Reshaping a minibinder against a NUDIX domain protein

The target, a NUDIX domain-containing protein from Soehngenia longivitae: MVMIMLINYFVTAFLRYNNSFLLQKRSEEAKIAPGMWYGVGGHIESNEFQTPNVAILREIYEETGLDSNVIDSINLKYVALNYEDSIYINYIYFGSIKTNKVIANDEGDLTFVEIEEIKLKKFHPLISACLEHGINDNSNAIYTAILDVNGNTKFVEIRGEIDER

The starting binder, 67 residues long: MTPEEREEAAREAREQAAGLGIPDPAVIMLDDYDMDSPDDKVRFANAILRLAEQGVFPVVVIVEPPS

Backbone model:
């Protein structure tokens, strides 16, 4: 009668170097979004529940070898909610990096993609909408991002304590 | 649902969460939200953010109709 569902928490970073973003393509054999492009990121670990900023720095280091010495900035920009077969919360960060020297992992191909070429890559619709919105939004606002019933992404500014950061 | 049914659902959800190693969750009733509504999706996401700031782990309750 009563069933519980745990929320799936992810962190994602879109790291900019010059006029490009560090992106990667999922394996065609991946269980989630096979063959689709995404940023750097992954699941939040249980001890990171309150600290997605710690989780994203861990994921960046694990996947790319980049650490805080070469990260100029990294800021939360979107909290993306996706409700399909389960509930997914993706904390999406935008950042800038001082170098394009990365260590590719075995599971995906890290690629610096020029901004003009991003539209040629296949992403999950919510993820591509956040990336495109973030490229064009010069404000310090943080947004909740959701898909509406028509499949379009709606952005709503988050007010209150998060905005005060 | 009635207040009594709501309390029973919450109690059962806490028992299931404890079995998963989550001893003191915030219980969120999915029925409190219209997940086809963009405004309700935003309201849901903001509730999750507030719980994370408070250090409270959420569990989401789905109440299936009786068969």
């Amino acid at each position: 009668m009563v069933m519980i569902m745990l929320i799936n928490y992810f962190v994602t970073a879109f790291l900019r170097y010059n006029n490009s973003f560090l992106l990667q393509k999922r394996s065609e054999e991946a269980k989630i979004a096979p063959g689709m492009w995404y940023g750097v990121g992954g699941h939040i670990e249980s001890n990171e529940f309150q600290t997605p900023n710690v989780a994203i720095l861990r994921e960046i280091y694990e996947e790319t070898g980049l650490d805080s010495n070469v990260i100029d900035s990294i800021n939360l920009k979107y909290v993306a909610l996706n409700y399909e077969d389960s509930i997914y919360i993706n904390y999406i960060y935008f950042g800038s990096i001082k170098t394009n020297k990365v260590i590719a992992n075995d599971e995906g191909d890290l690629t610096f993609v020029e901004i003009e070429e991003i539209k040629l890559k296949k992403f999950h619709p919510l993820i591509s909408a956040c990336l495109e919105h973030g490229i064009n939004d010069n404000s310090n606002a943080i947004y909740t991002a959701i898909l509406d019933v028509n499949g379009n992404t709606k952005f709503v500014e988050i007010r209150g304590e998060i905005d005060e950061r | 649902m009635t207040p009594e049914e709501r309390e029973e659902a919450a109690r059962e959800a806490r028992e299931q969460a404890a079995g998963l190693g989550i001893p003191d969750p915030a219980v969120i009733m999915l029925d409190d939200y219209d997940m086809d509504s963009p405004d309700d999706k935003v309201r849901f996401a903001n509730a999750i953010l507030r719980l994370a700031e408070q250090g409270v782990f959420p569990v989401v309750v789905i109440v299936e109709p009786p068969s």

The site is largely a nonpolar sheet surface. The binder's second helix lies across target Val79, Leu81, Ile87, Tyr91, Thr144 and Ile146, while its second strand pairs with the target's N-terminal strand at Met3 and Met5. The binder's first helix reaches target Val2 and Ile4, and target Phe49 lies by the far end of the second helix.

Every structure here is computed, and every verdict on binding comes from a prediction about the interface, with nothing measured. In each round a script mutates the parent sequence, meaning the best binder so far, and the result is compared with that parent.

Q: What happens when round 1 changes the binder's glutamate 12 to phenylalanine, glycine 55 to asparagine and valine 60 to leucine?

A: The design ranks far lower, and the parent sequence stays. In the parent, Glu12 touches target Val2, Gly55 grazes target Gln50, and Val60 pairs with the backbone of target Met5 beside Ile7 and Ile87. The mutant has no reliable modelled placement, so contacts cannot show which mutation is responsible.

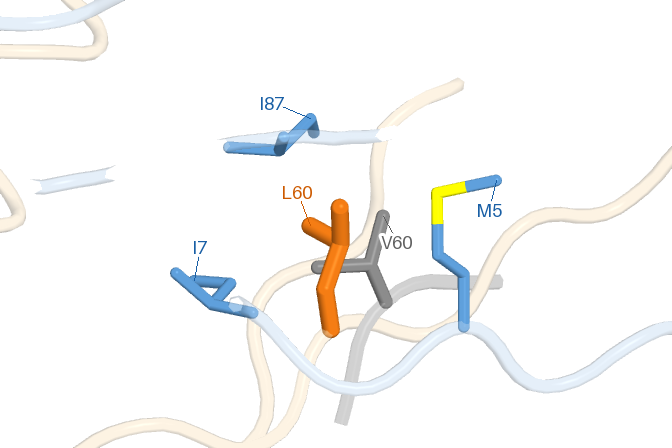
Valine 60 to leucine near target Met5, Ile7 and Ile87, with the old side chain gray, the new one orange and target residues blue. Here and below, any dashes link polar atoms that lie close in one sampled model; the text counts only contacts that most of the models share.

Q: How does round 2 fare with phenylalanine 57 to glutamate in a loop, plus valine 60 to isoleucine and isoleucine 62 to leucine in the second strand?

A: This is a better predicted binder and becomes the parent sequence. Binder Glu57 still meets target Phe49, and Ile60 keeps valine's contacts. Leu62 retains the backbone pairing and adds side-chain contact with target Met3, while binder Val59 reaches target Ile4. Fuller nonpolar packing may outweigh the lost pairing of binder Glu64 with target Met1, though no mutation can claim the gain alone.

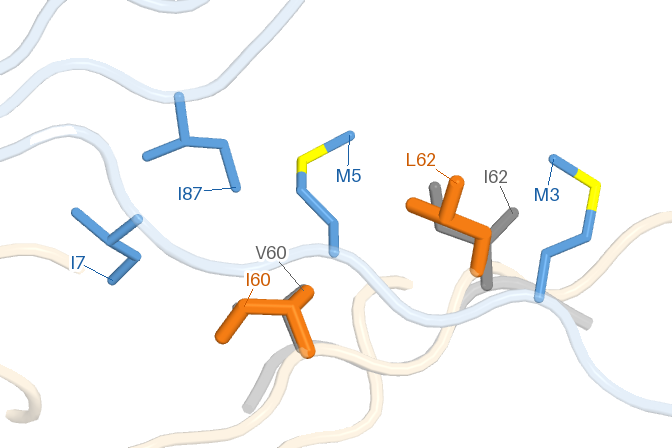
Valine 60 to isoleucine and isoleucine 62 to leucine, with target Met3, Met5, Ile7 and Ile87.

Q: Round 3 takes alanine 17 to leucine, leucine 49 to phenylalanine and glutamate 57 to aspartate. What follows?

A: The calculation disfavors the set, and it is dropped. Binder Leu17 settles against target Ile4, the ring at 49 extends to target Leu76 and Ile158, and Asp57 hydrogen-bonds to target Tyr9. Yet binder Ile22, Pro38 and Val59 lose contacts, suggesting that the local gains disturb the wider fit.

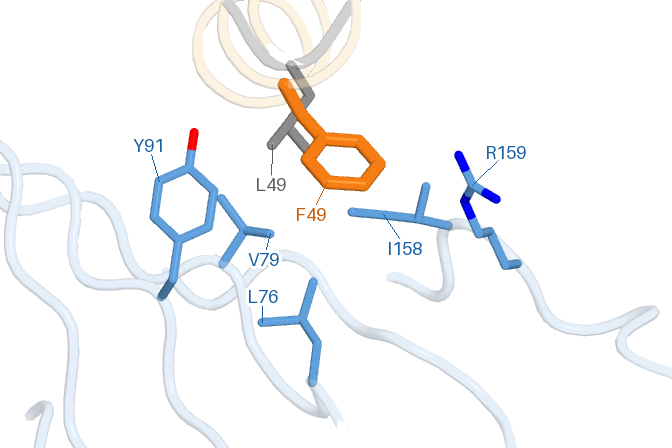
Leucine 49 to phenylalanine, with target Leu76, Val79, Tyr91 and Ile158.

Q: What does lysine 41 to valine, in the second helix, do in round 4?

A: It ranks lower and is discarded. Binder Lys41 lays its long chain against target Leu81 and Ile146 and hydrogen-bonds to the backbone of target Leu147. Valine keeps the nonpolar contacts but cannot form that bond. Binder Asn46 also loses its bond to target Thr144, and Pro38 and Ala45 lose packing, so lysine appears to help seat the helix.

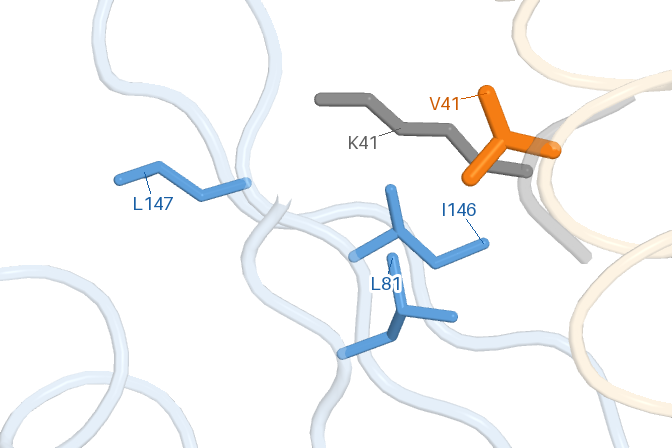
Lysine 41 to valine, with target Leu81, Ile146 and Leu147.

Q: And lysine 41 to asparagine, in round 5?

A: The result is a much poorer predicted binder, also discarded. Asparagine can donate hydrogen bonds but is evidently too short to reach target Leu147, and the same contacts vanish as with valine. Placing a polar amide against target Leu81 and Ile146 may explain the larger penalty.

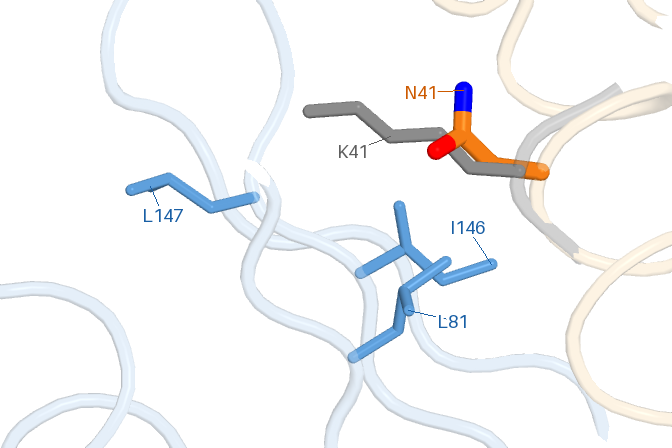
Lysine 41 to asparagine, with target Leu81, Ile146 and Leu147.

Q: Where does round 6 land with glutamine 16 to asparagine, isoleucine 22 to methionine and leucine 49 to valine?

A: It ranks about level, so the parent sequence stands. The shorter binder Asn16 loses glutamine's hydrogen bond to the backbone of target Val2, while Met22 preserves contact with target Leu6. Val49 keeps target Tyr91 and trades Val79 for Ile162. Opposing effects could be cancelling.

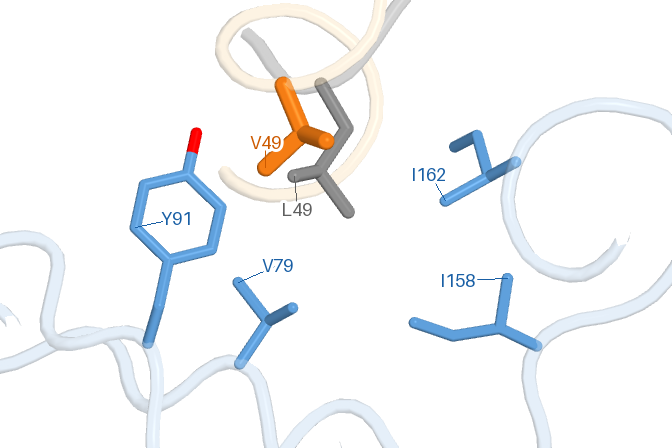
Leucine 49 to valine, with target Val79, Tyr91, Ile158 and Ile162.

Q: What comes of leucine 49 to histidine, alone in round 7?

A: The calculation shows no real preference, and leucine stays. Binder His49 touches target Val79 but gives up Tyr91, and binder Ile48 loses target Tyr9. This helix position seems to tolerate some polarity.

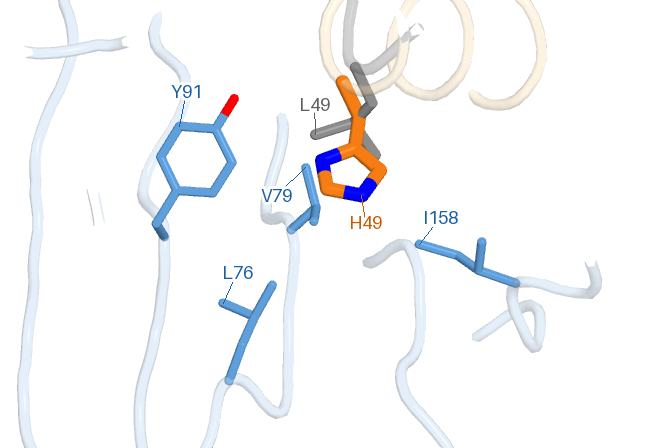
Leucine 49 to histidine, with target Leu76, Val79, Tyr91 and Ile158.

Q: Round 8 combines phenylalanine 44 to leucine, alanine 45 to leucine and isoleucine 60 to valine. How does it compare?

A: Predicted binding is essentially unchanged, and none is kept. Binder Leu44 loses the ring's reach to target Ile87, whereas Leu45 spreads beyond target Leu81 to Val79, Ile89 and Thr144. Binder Val42 and Asn46 both lose target Thr144, so the added bulk may simply displace other contacts. Val60 retains isoleucine's partners.

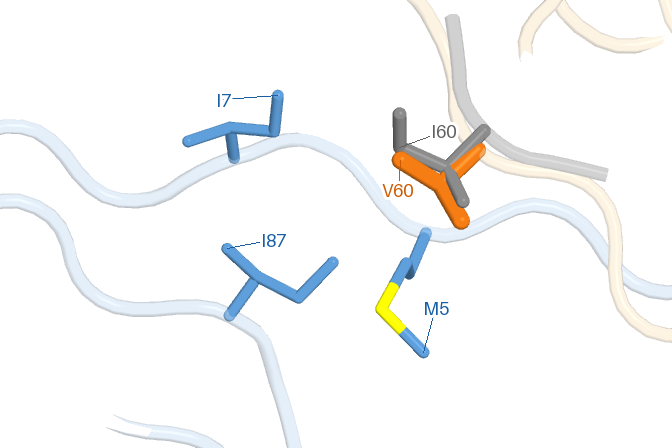
Isoleucine 60 to valine, with target Met5, Ile7 and Ile87.

Q: What is the effect of glutamate 12 to lysine, arginine 50 to glutamine and glutamate 57 to leucine in round 9?

A: These are strongly disfavored by the calculation and left behind. In the parent, binder Glu12 hydrogen-bonds to the backbone of target Val2 and Arg50 rests against target Arg165. Neither replacement holds a stable contact, although Leu57 still meets target Phe49. Both helices lose a foothold, but the separate costs are unknown.

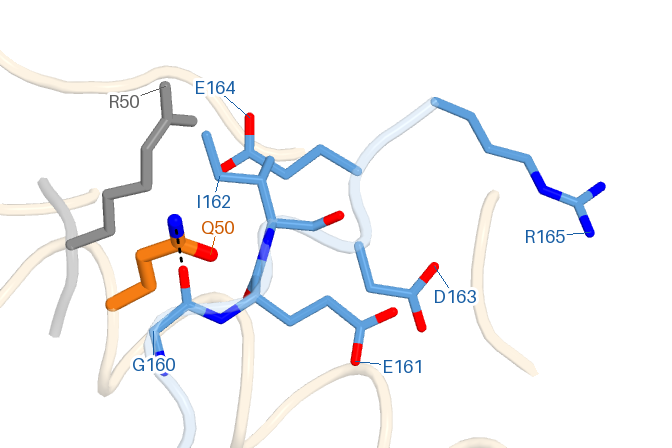
Arginine 50 to glutamine, with the target stretch from Gly160 to Arg165.

Q: How about leucine 20 to alanine, proline 38 to glutamate and isoleucine 60 to alanine, in round 10?

A: The design ranks lower and is set aside. Binder Ala60 keeps its backbone pairing but loses side-chain packing with target Met5, Ile7 and Ile87, and Ala20 gives up faint contacts. Glu38 puts negative charge near target Asp148, and binder Asp39 loses its salt bridge to target Lys154. Thinner packing and charge repulsion may both contribute.

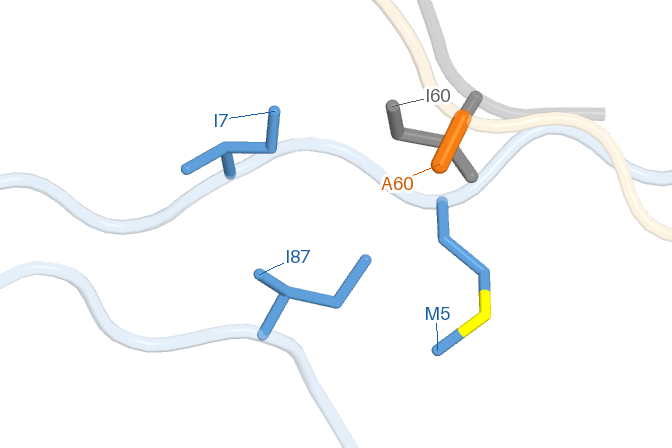
Isoleucine 60 to alanine, with target Met5, Ile7 and Ile87.

Q: What does leucine 49 to valine do by itself in round 11?

A: The calculation favors it, making this the parent sequence. Binder Val49 keeps target Val79 and lets go of Tyr91, so the contacts do not explain the gain. A compact nonpolar side chain may let the helix settle more comfortably. The result hints that the accompanying mutations in round 6 masked a benefit.

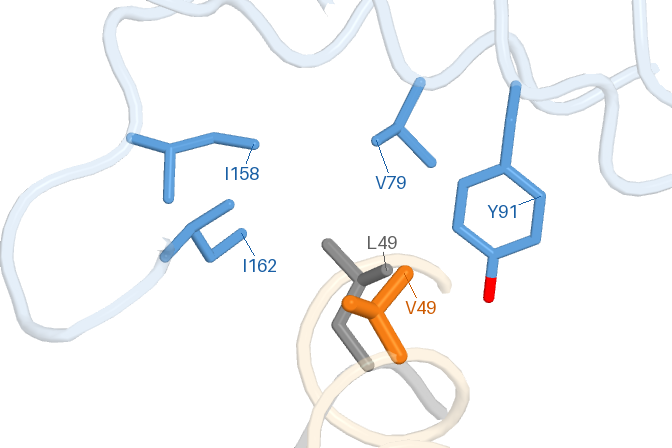
Leucine 49 to valine, with target Val79, Tyr91, Ile158 and Ile162.

Q: Round 12 changes proline 38 to valine, proline 58 to valine and isoleucine 60 to valine. What is the verdict?

A: It ranks higher, and all three carry forward. Both prolines only skim the target, whereas binder Val38 rests against target Ile146 and Lys154, and Val58 against target Ile7. Val60 keeps its backbone pairing and target Ile87 but sheds other packing, while binder Ala52 gains target Tyr9. Firmer contact at the former prolines is a plausible cause, though neither is tested alone.

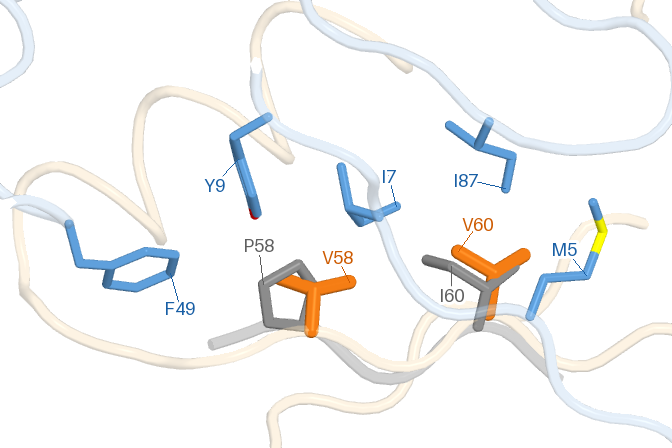
Isoleucine 60 to valine and proline 58 to valine, with target Met5, Ile7, Tyr9, Phe49 and Ile87.

Q: What happens in round 13, with valine 38 to proline, valine 49 to asparagine and glutamate 57 to arginine?

A: The rank hardly moves, and the parent sequence remains. Binder Pro38 again makes only glancing contact, but Asp39 regains its salt bridge with target Lys154. Position 49, which in this parent touches target Ile89 and Tyr91, now hydrogen-bonds to target Tyr91 and Arg165. Arg57 still meets target Phe49. Polar gains may offset lost packing.

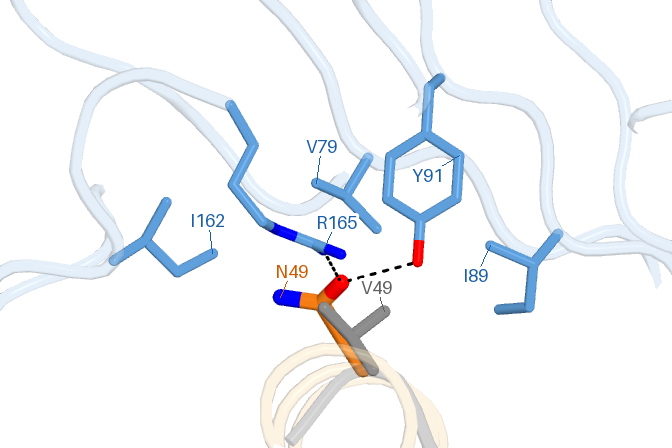
Valine 49 to asparagine, with target Val79, Ile89, Tyr91 and Arg165.

Q: How do aspartate 36 to threonine, alanine 45 to glutamine and glutamate 64 to tyrosine fare in round 14?

A: They give a far poorer predicted binder and are not kept. Binder Thr36 loosens from target Val149, and Tyr64 finds no lasting partner. Gln45 hydrogen-bonds to target Thr144 and the backbone of Val79, while binder Asn46 loses its own bond to Thr144. Burying an amide beside target Leu81 may cost more than the new bonds return.

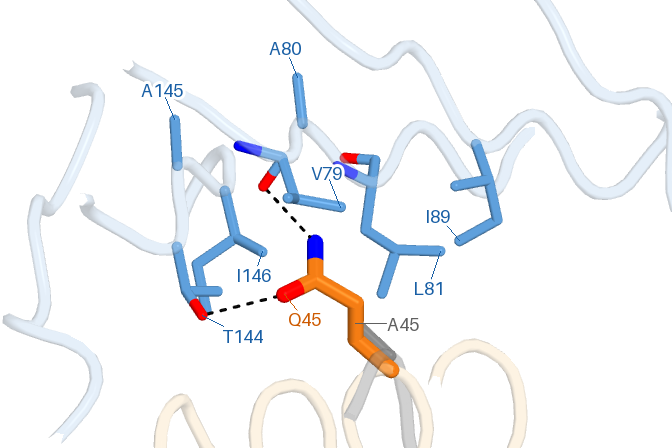
Alanine 45 to glutamine, with target Val79, Leu81, Ile89 and Thr144.

Q: Round 15 brings alanine 52 to proline, glutamate 53 to aspartate and leucine 62 to serine. With what result?

A: The design falls far lower in rank, leaving the parent sequence in place. Binder Pro52 loses alanine's contacts with target Tyr9 and Phe49, and Asp53 loses a backbone hydrogen bond to target Gln50, perhaps because proline distorts the helix. Ser62 still pairs with target Met3 but no longer covers Met5. Either region could account for the drop.

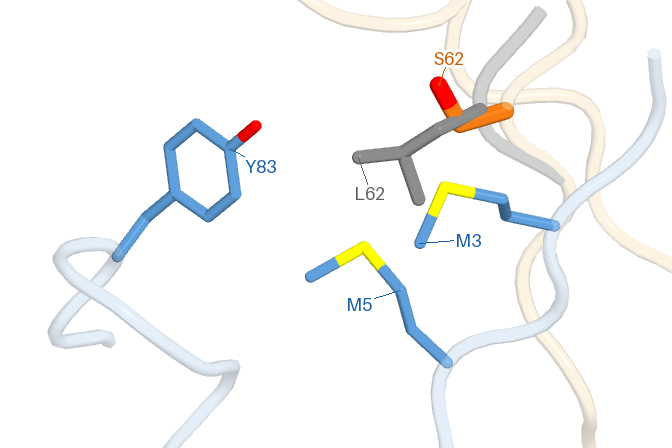
Leucine 62 to serine, with target Met3, Met5 and Tyr83.

Q: What do alanine 13 to leucine, isoleucine 48 to threonine and valine 56 to methionine do in round 16?

A: The calculation heavily disfavors them, so they are dropped. Binder Leu13 sits more firmly against target Val2 and Ile4, though Ile22 loses target Leu6, and Met56 remains peripheral. The smaller, more polar Thr48 keeps target Ile7 but loses Tyr9, making it a reasonable suspect.

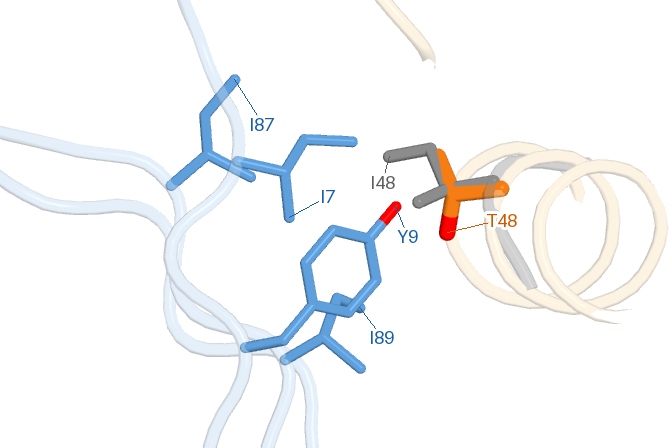
Isoleucine 48 to threonine, with target Ile7, Tyr9, Ile87 and Ile89.

Q: Where does round 17 stand with isoleucine 48 to glutamate, glycine 55 to glutamate and glutamate 57 to aspartate?

A: It is a much poorer predicted binder, and the parent sequence holds. Binder Glu48 hydrogen-bonds to target Tyr9 and Tyr91 but leaves Ile7, bringing a charge into largely nonpolar surroundings. Glu55 touches target Gln50, while Asp57 loosens from target Phe49. Together with round 16, this suggests that position 48 needs a hydrophobic side chain, although neither round isolates it.

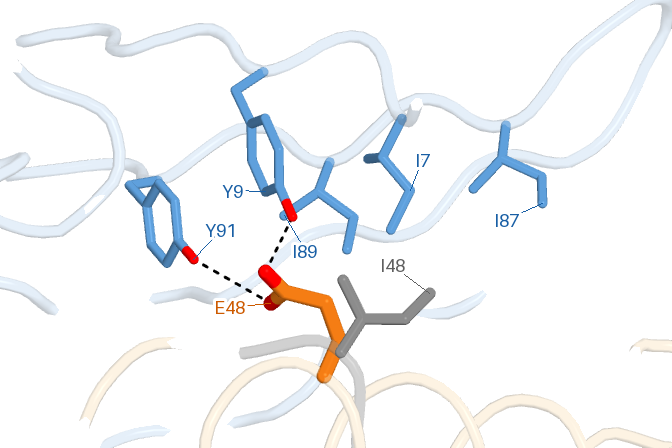
Isoleucine 48 to glutamate, with target Ile7, Tyr9, Ile87, Ile89 and Tyr91.

The best design overall comes from round 12: MTPEEREEAAREAREQAAGLGIPDPAVIMLDDYDMDSVDDKVRFANAIVRLAEQGVEVVVVLVEPPS

It ranks far higher than the start and has a confidently predicted interface. The binder carries Val38, Val49, Glu57, Val58 and Leu62, with position 60 back at its original valine.

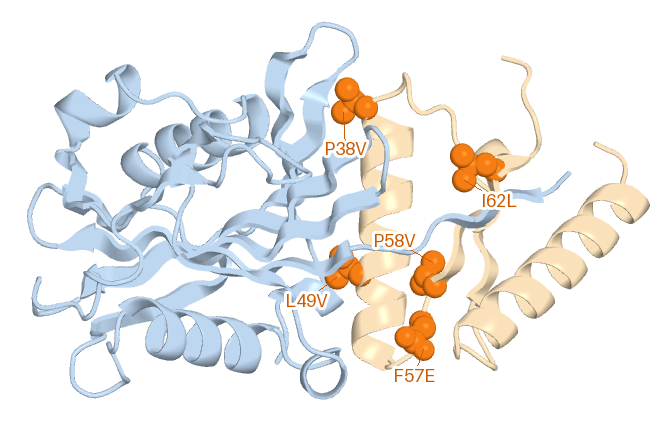
The final complex, with the target pale blue, the binder pale orange and side chains that differ from the start as orange spheres.

The predictions favor a binder that covers the target's sheet with a helix and extends it with a strand. On the helix, the clearest need is a long hydrogen-bond donor at 41, where lysine crosses target Leu81 and Ile146 to reach the Leu147 backbone. Compact valine is favored over leucine at 49, which also appears to tolerate polar residues. Evidence from combined mutations supports nonpolar Val38, Ile48 and Ala52, and the better designs retain Phe44, Ala45 and the bond from Asn46 to target Thr144.

On the strand, the predictions favor backbone pairing with target Met3 and Met5, backed by valine at 58, valine or isoleucine at 60 and leucine at 62. They argue against shortening Lys41 and, less certainly, against polar residues at 45 or 48, negative charge near target Asp148, proline at 52 and very small side chains at 60 or 62. New hydrogen bonds or extra bulk are not favored in themselves, since designs that gain them often lose contacts elsewhere.